# Side-chain swaps in a minibinder for Haloarcula salina dUTPase

The target is deoxyuridine 5'-triphosphate nucleotidohydrolase from Haloarcula salina.

Target sequence: MRQNVTFRRMFKSGRFVADALGDLRDSQVQPNGVDLTLGAVYEQVEPGRIERGGKTVGERRECDDDDGVYRLDRGGYIVEYADRVAIPEGHVGFLLPRSSLLRNSCMLDTAVWDAGYEGRGEGLLEVHHPIELEAGARIAQLVLAEAAHEGTYEGSYQGENL

Starting binder: GDEDIEIKIQIYKRFFENMLKMLEQLVKYYGANDEDAIEAMEFMVNRMINNAKDFSEDFGDDEEIRQFYKEMYAEFRAYAKRMLAYIKRRR

The two are predicted to dock like this:
């Protein structure tokens, strides 16, 4: 008997993701993922260093804001999400920019989030035309996929920004 | 202006390239059995198609940008087919 594949979908519903993270508002839940909100914006002010056996993130400074509104000129920025993210075992996370950023000439780059990661994540925000971003605005969508893995996240960013 | 259009094209090109990288990561490092891998590829391809349609509609009458999206859409579909064939050949 062929099993109904709707019960075995690899990518999880937005409700599943929301339940895994906890403490999200209903407006953040989407059909196939959850929207993450802006916590803070930083710019790097010192060089970083990448070595074969280690890495150092360059010193950074939070951008000035006006009552929680960041007015950003063209440049590269680090965004910190306000939401706690916890990637459950057996899953991998992908973070996608919301279309409103792309439509305003911004790109949000991110890496794969491994099972077991917990933290308020960060991303690279590329600003190609001046933009105003309000803290708490929804800027990205997290989706979770079931995936085989040989371990859980043990990297240097575990627990970051918590 | 023409500079603004070029910037938009480069941003959307980066978005599509990032989606291709995510598909590659899913297939190479996070795939499961053949049936799950096929579903994951279909999920990602459908998200790319929907995003490409949304981006195309944003630019209205600009034929250069519409043509760019049509070309990127065809490229994404071709890439997805190659990755599915790769997954099937492993089994």
């Amino acid at each position: 008997m062929r099993q109904n594949v709707t019960f075995r979908r690899m990518f999880k519903s937005g409700r599943f993701v929301a339940d895994a993270l906890g403490d999200l508002r209903d407006s953040q839940v989407q059909p196939n993922g959850v929207d993450l909100t802006l916590g803070a914006v930083y710019e790097q002010v010192e060089p970083g260093r990448i070595e074969r056996g280690g890495k150092t993130v360059g010193e950074r400074r939070e951008c000035d804001d006006d009552d929680g509104v960041y007015r950003l000129d063209r440049g590269g920025y680090i965004v910190e999400y306000a939401d706690r993210v916890a990637i459950p075992e057996g899953h991998v996370g992908f973070l996608l920019p919301r279309s409103s950023l792309l439509r305003n000439s911004c790109m949000l780059d991110t890496a794969v989030w491994d099972a077991g990661y917990e933290g308020r994540g960060e991303g690279l925000l590329e600003v190609h035309h001046p933009i105003e971003l309000e803290a708490g605005a929804r800027i990205a969508q997290l989706v979770l996929a079931e995936a085989a893995h040989e371990g859980t996240y043990e990297g240097s960013y575990q627990g970051e920004n918590l | 202006g023409d500079e603004d259009i070029e910037i938009k094209i480069q941003i959307y090109k980066r978005f599509f390239e990032n989606m291709l990288k995510m598909l590659e990561q899913l297939v190479k490092y996070y795939g499961a059995n053949d049936e799950d891998a096929i579903e994951a590829m279909e999920f990602m391809v459908n998200r790319m198609i929907n995003n490409a349609k949304d981006f195309s509609e944003d630019f209205g009458d600009d034929e250069e940008i519409r043509q760019f999206y049509k070309e990127m859409y065809a490229e994404f579909r071709a890439y997805a087919k190659r990755m599915l064939a790769y997954i099937k050949r492993r089994r």

All structures and binding outcomes here are computed predictions, not measurements.

## The binder's loop and the start of helix 2

Step 1 swaps the binder's asparagine 33 to aspartate. If tested, it is predicted to come out behind the baseline, which is the starting design. Neither side chain holds a contact with the target from this loop position. Binder Lys8 loses its hydrogen bond to target Ser105, but nothing local explains the result.

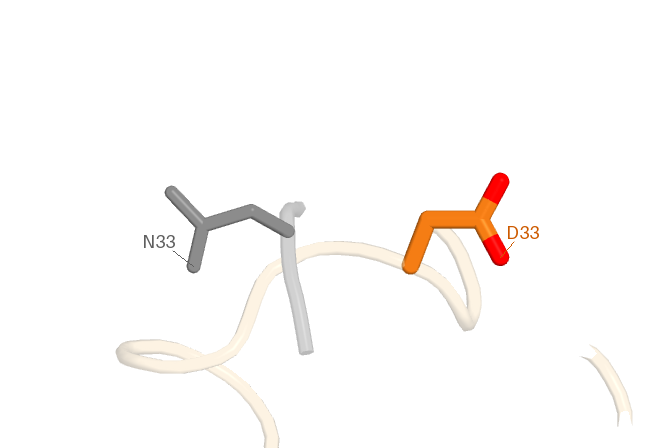
Asparagine 33 to aspartate, with the old side chain (gray) overlaid on the new (orange); target residues, blue in close-ups, are too distant to appear. Here and below, any dashes link polar atoms that lie close in one sampled model; only those that persist from model to model count as bonds in the text.

Step 2 changes glutamate 35 to alanine and glutamate 39 to aspartate, both in helix 2. The pair probably leaves predicted binding about as tight, so the baseline stays. Position 35 has no lasting partner either way. Glu39 only grazes target Arg8, Arg9 and Met10, whereas Asp39 hydrogen bonds to the Met10 backbone. Losing the bond from binder Lys8 to target Ser105 may offset that gain.

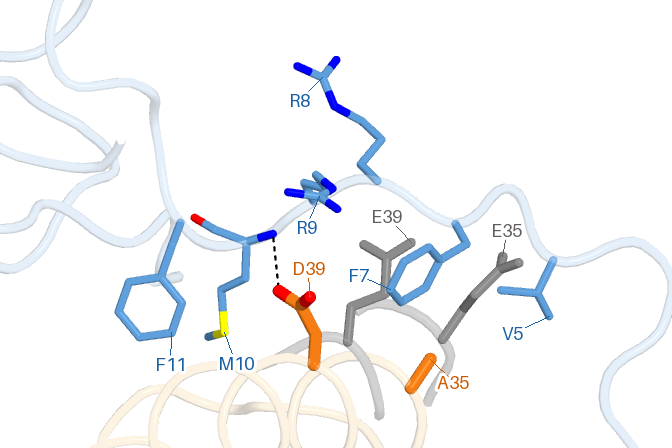
Glutamate 35 to alanine and glutamate 39 to aspartate, beside target Arg8, Arg9, Met10 and Phe11.

## Contacts along the two helices

Step 3 takes tyrosine 12 to threonine in helix 1 and glutamate 39 to glycine. Put into the baseline, these swaps are predicted to impair binding. Tyr12 rests against target Leu102, while the variant cannot be placed reliably on the target. Threonine may be too short to cover that leucine, and glycine tends to loosen helices, so either could be responsible.

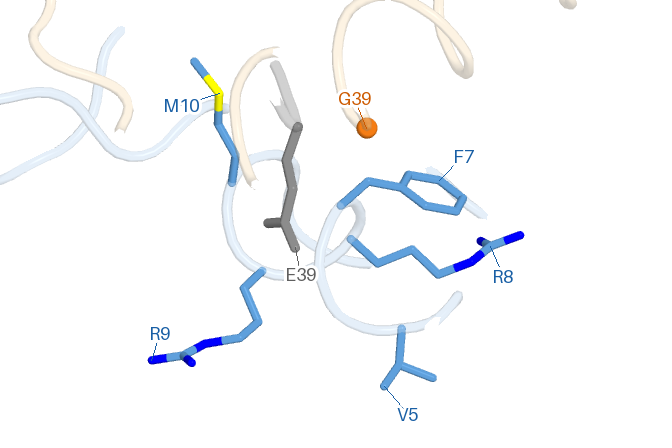
Glutamate 39 to glycine, near target Phe7, Arg8, Arg9 and Met10.

Given tyrosine 30 to isoleucine, the step 4 variant is expected to fall short of the baseline. From the end of helix 1, Tyr30 lies against target Val92, Val112 and Ala147 and hydrogen bonds to Asp114. The variant's binding arrangement is uncertain, but isoleucine has neither the ring's reach nor its hydroxyl, which suggests that being hydrophobic is not enough here.

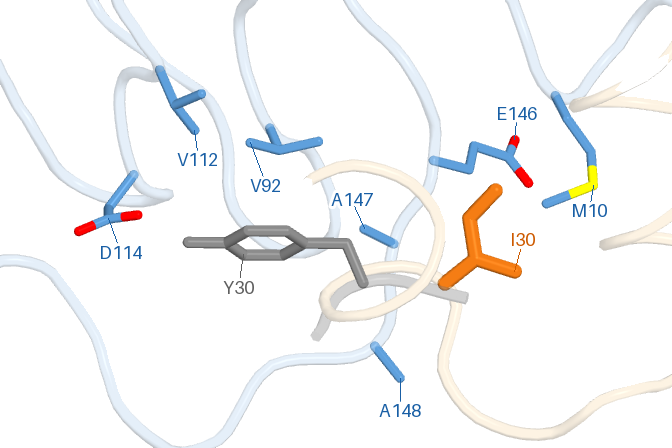
Tyrosine 30 to isoleucine, among target Val92, Val112, Asp114 and Ala147.

Step 5 tries glutamate 35 to alanine alone. In a test, it is expected to come out about level with the baseline, and it is not kept. Neither residue engages the target steadily, and a new contact between binder Arg47 and target Leu96 brings no evident benefit. This glutamate looks dispensable.

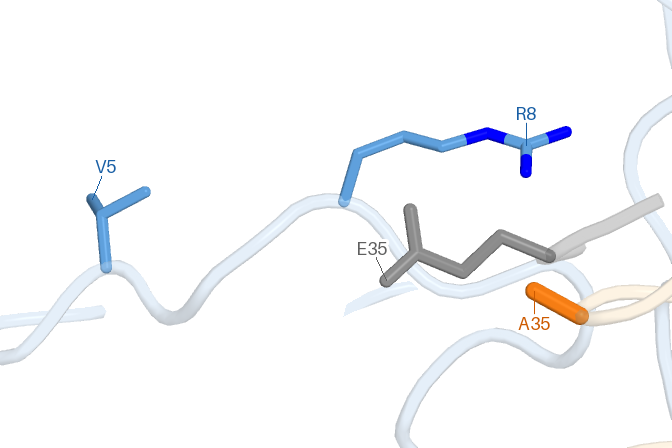
Glutamate 35 to alanine, with target Val5 and Arg8.

Step 6 combines methionine 19 to tryptophan in helix 1 with glutamate 39 to arginine. The likely result, as modelled, is looser binding. Trp19 keeps methionine's contact with target Leu96, Arg39 merely brushes target Phe7, and binder Tyr30 slips off target Val92. The bulky indole may shift helix 1, or the new positive charge may sit poorly near target Arg8 and Arg9; this step cannot separate the two.

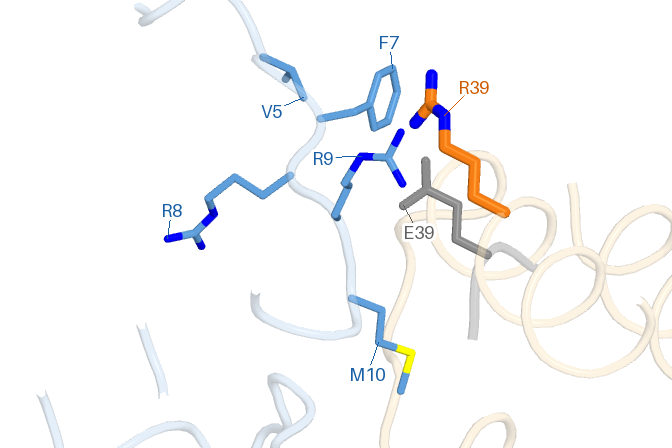
Glutamate 39 to arginine, near target Phe7, Arg8 and Arg9.

Step 7 puts leucine 26 to phenylalanine and aspartate 36 to proline into the baseline, and computed binding weakens. Leu26, on helix 1, nestles among target Met10, Phe11 and Phe94, while Asp36, early in helix 2, skims target Arg8 and Met10. No dependable complex emerges for the variant. Phenylalanine could crowd that hydrophobic patch, though the proline could also be at fault.

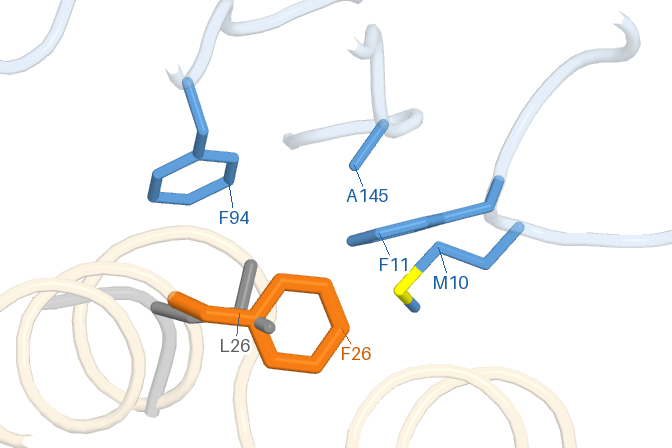
Leucine 26 to phenylalanine, facing target Met10, Phe11, Phe94 and Ala145.

With tyrosine 12 to lysine in step 8, the binder is expected to trail the baseline. Where this variant sits on the target is unclear. Lysine replaces the flat ring lying on target Leu102 with a flexible, charged chain. A need for broad nonpolar cover there would fit both this result and the earlier threonine variant.

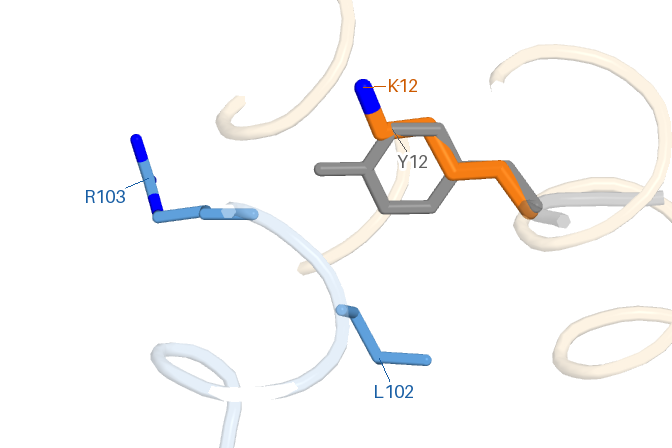
Tyrosine 12 to lysine, beside target Leu102 and Arg103.

Step 9 swaps arginine 14 to glycine, which is predicted to finish behind the baseline if tested. Arg14 reaches from helix 1 to form salt bridges with target Asp109 and Glu126, and without it the model finds no trustworthy fit. Glycine cannot pair with those acids and is also a poor helix former, so both effects may contribute.

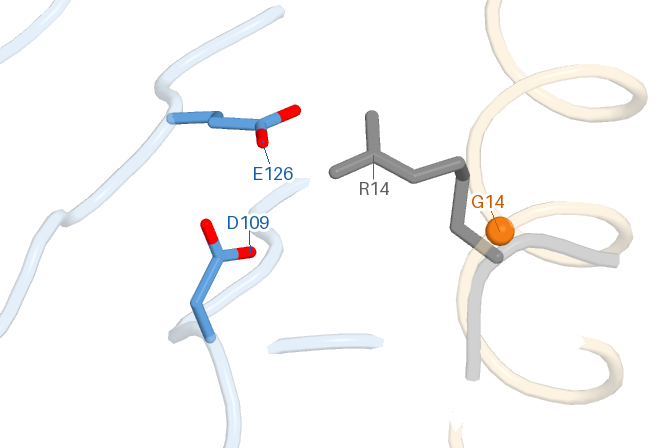
Arginine 14 to glycine, opposite target Asp109 and Glu126.

Step 10 pairs leucine 26 to proline with glutamate 39 to tryptophan. By prediction, the binder probably holds the target less tightly. Its placement is too uncertain to read new contacts from. Proline within helix 1 removes a backbone hydrogen bond and could distort the stretch facing target Met10, Phe11 and Phe94, but the tryptophan's share is unknown.

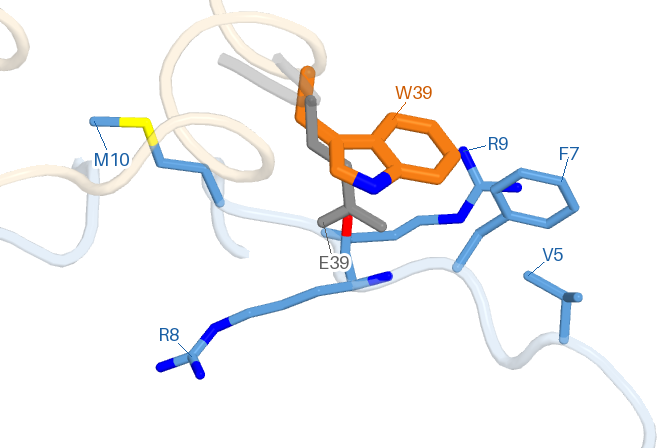
Glutamate 39 to tryptophan, alongside target Phe7, Arg8, Arg9 and Met10.

Swapped into the baseline alone in step 11, leucine 26 to histidine lowers predicted affinity. Again there is no convincing bound structure. Leucine's partners, target Met10, Phe11 and Phe94, are all nonpolar, so a plausible cost is burying a polar ring with little to hydrogen bond to. The starting design is still the baseline.

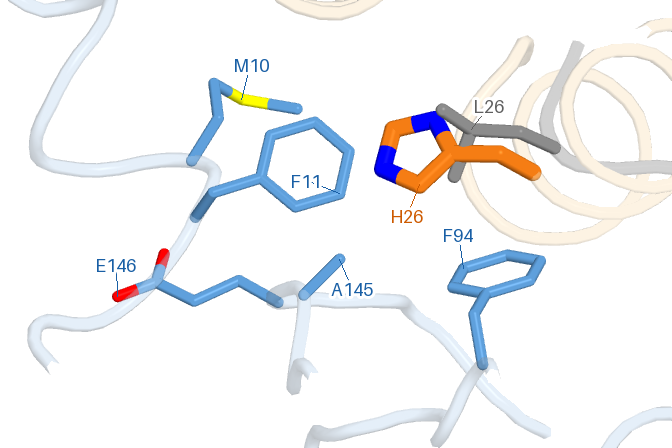
Leucine 26 to histidine, with target Met10, Phe11 and Phe94.

## Where helix 1 meets the loop

Given alanine 32 to arginine, the step 12 variant is expected to surpass the baseline, and it becomes the new one. Ala32, in the loop, has no steady partner. Arginine stretches along target Glu146, Ala147 and Ala148 and forms a salt bridge with Glu146, apparently outweighing the like charge of nearby target Arg8. Binder Met22, Tyr30 and Glu39 also gain packing against target Thr110, Phe94 and Arg9, respectively.

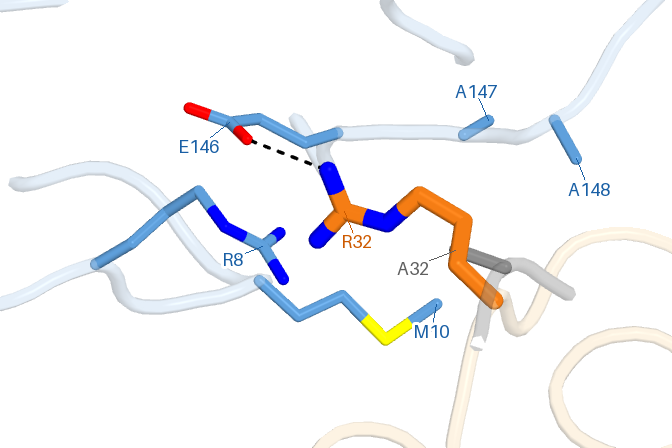
Alanine 32 to arginine, with target Arg8, Glu146, Ala147 and Ala148.

Step 13 adds tyrosine 30 to isoleucine and alanine 40 to valine to the Arg32 design. If tested, it is predicted to land far behind that baseline. There, Tyr30 touches target Val92, Phe94, Val112 and Ala147 and shares a backbone hydrogen bond with Ala148, while Ala40 on helix 2 just grazes target Phe11. The variant has no reliable placement. Step 4 makes the lost ring a suspect, though valine may add crowding.

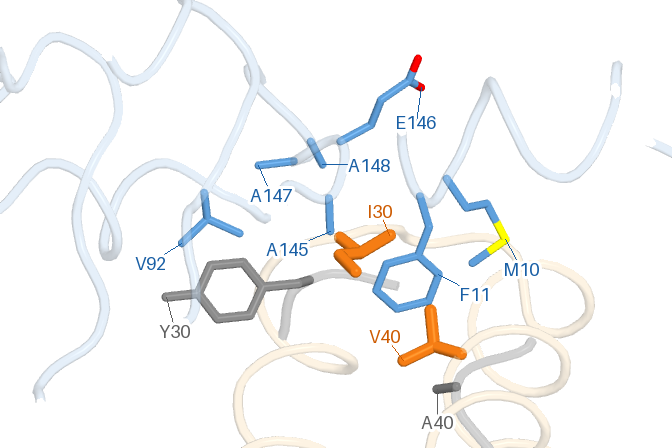
Tyrosine 30 to isoleucine and alanine 40 to valine, near target Met10, Phe11, Val92 and Ala147.

## In and around the hydrophobic face

Step 14 changes asparagine 46 to arginine in helix 2, probably leaving modelled binding much as it is. Asn46 makes no stable contact, and Arg46 only just reaches the target's Asn32. Extra length and charge seem to add little without a firm partner, and the swap is dropped.

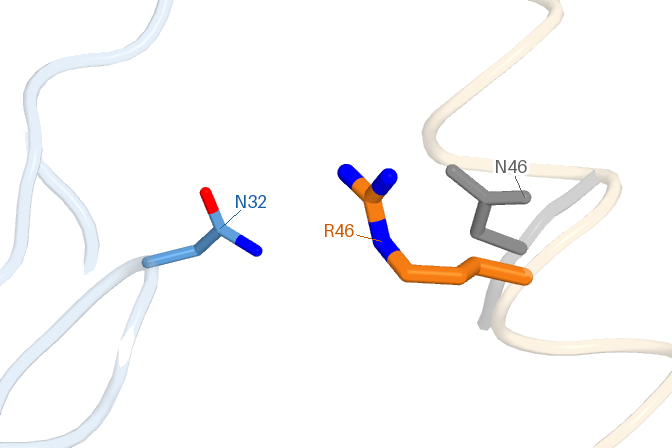
Asparagine 46 to arginine, near target Asn32.

Introduced into the baseline in step 15, leucine 26 to alanine impairs predicted binding. Leu26 here contacts target Phe11 and Phe94, whereas Ala26 touches Met10 and Phe11 but misses Phe94. Binder Met22 also loses target Thr110, and binder Tyr30 loses target Val92 and Phe94. Because alanine is nonpolar and suits a helix, the likeliest problem is size.

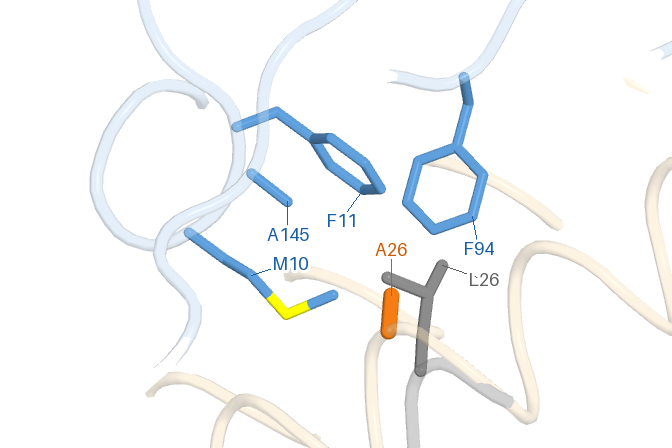
Leucine 26 to alanine, facing target Met10, Phe11 and Phe94.

With glutamine 25 to phenylalanine in helix 1 and arginine 47 to valine in helix 2, step 16 is expected to beat the baseline, and both swaps carry forward. Gln25 brushes target Val112, and Arg47 lies on target Leu96 and hydrogen bonds to Gln141, yet neither replacement keeps a steady target contact.

Instead, binder Phe15, Met22 and Leu23 gain packing with target Leu96, Val112 and Phe11, respectively. Meanwhile Met22 leaves target Leu96, and binder Tyr30 loses target Phe94 and its backbone bond to Ala148. Helix 1 may be settling into a better fit, but the contacts do not clearly explain the gain, and neither swap can be credited alone.

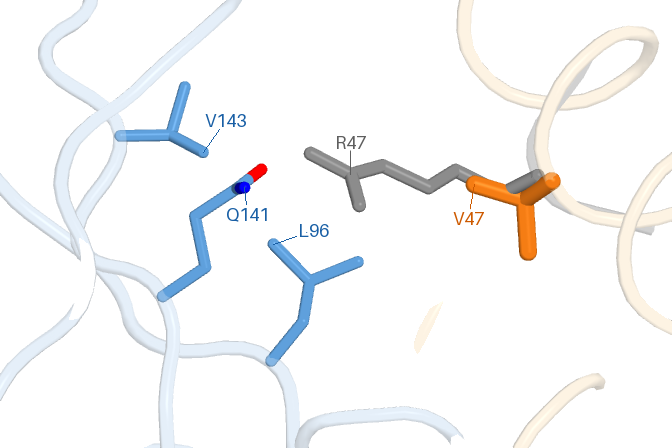
Arginine 47 to valine, with target Leu96, Gln141 and Val143.

Step 17 makes tyrosine 30 to isoleucine on this baseline. If tested, it is expected to come out far behind. Ile30 keeps tyrosine's contact with target Ala147 and, like binder Leu26, picks up target Met10. However, binder Phe15 loses target Leu96, binder Met22 loses target Val112, and binder Arg32 loses a hydrogen bond to the backbone of target Arg8. These scattered losses suggest that tyrosine helps seat the whole helix.

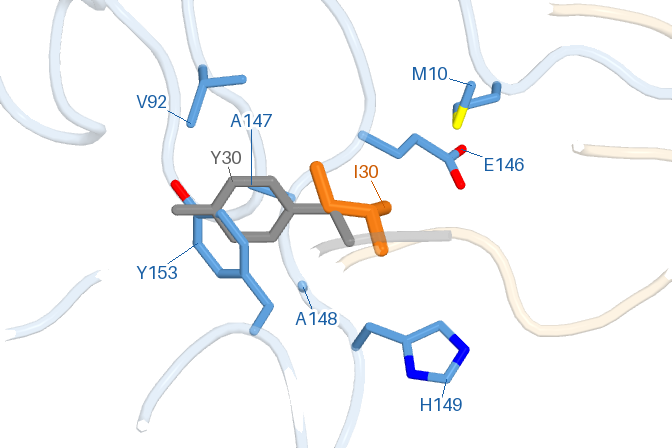
Tyrosine 30 to isoleucine, among target Met10, Val92, Ala147 and Ala148.

## The interface as a whole

The best design comes from step 16 and carries alanine 32 to arginine, glutamine 25 to phenylalanine and arginine 47 to valine. It is predicted to bind far better than the start, and its interface is modelled with confidence.

Final binder: GDEDIEIKIQIYKRFFENMLKMLEFLVKYYGRNDEDAIEAMEFMVNVMINNAKDFSEDFGDDEEIRQFYKEMYAEFRAYAKRMLAYIKRRR

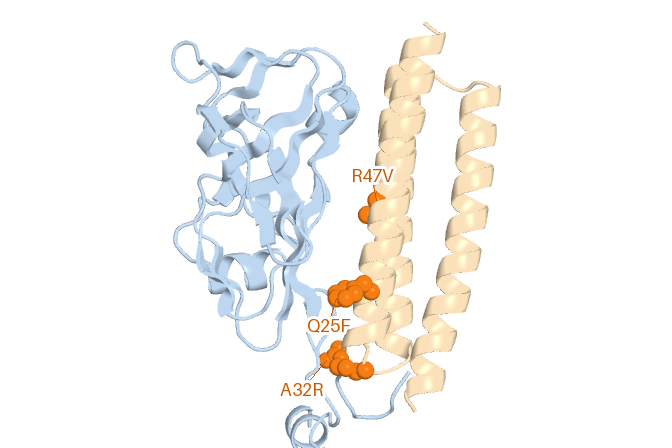
The final complex, with the target pale blue, the binder pale orange and side chains that differ from the start as orange spheres.

The predictions favor a hydrophobic stripe along helix 1, where binder Phe15, Met19, Met22, Leu23 and Leu26 cover a target surface built around Phe11, Phe94 and Leu96, helped by Phe43 from helix 2. Among the residues tried, they prefer a medium-sized nonpolar leucine at binder position 26, tyrosine rings at 12 and 30, and arginine at 14 to pair with target Glu126. Binder Asp54, Glu57 and Asp58 form salt bridges with target Arg103, though no step probes them.

They also favor arginine at binder position 32, although its salt bridge to target Glu146 is absent from the final model, and Phe25 with Val47 as a pair. The swaps at binder positions 35 and 46 make little predicted difference. What they argue against is shrinking Leu26 or making it polar, trading Tyr30 for isoleucine or Tyr12 for lysine, and stripping away Arg14's side chain. Proline and glycine in the helices also deserve caution, since every variant that introduces one has weaker predicted binding.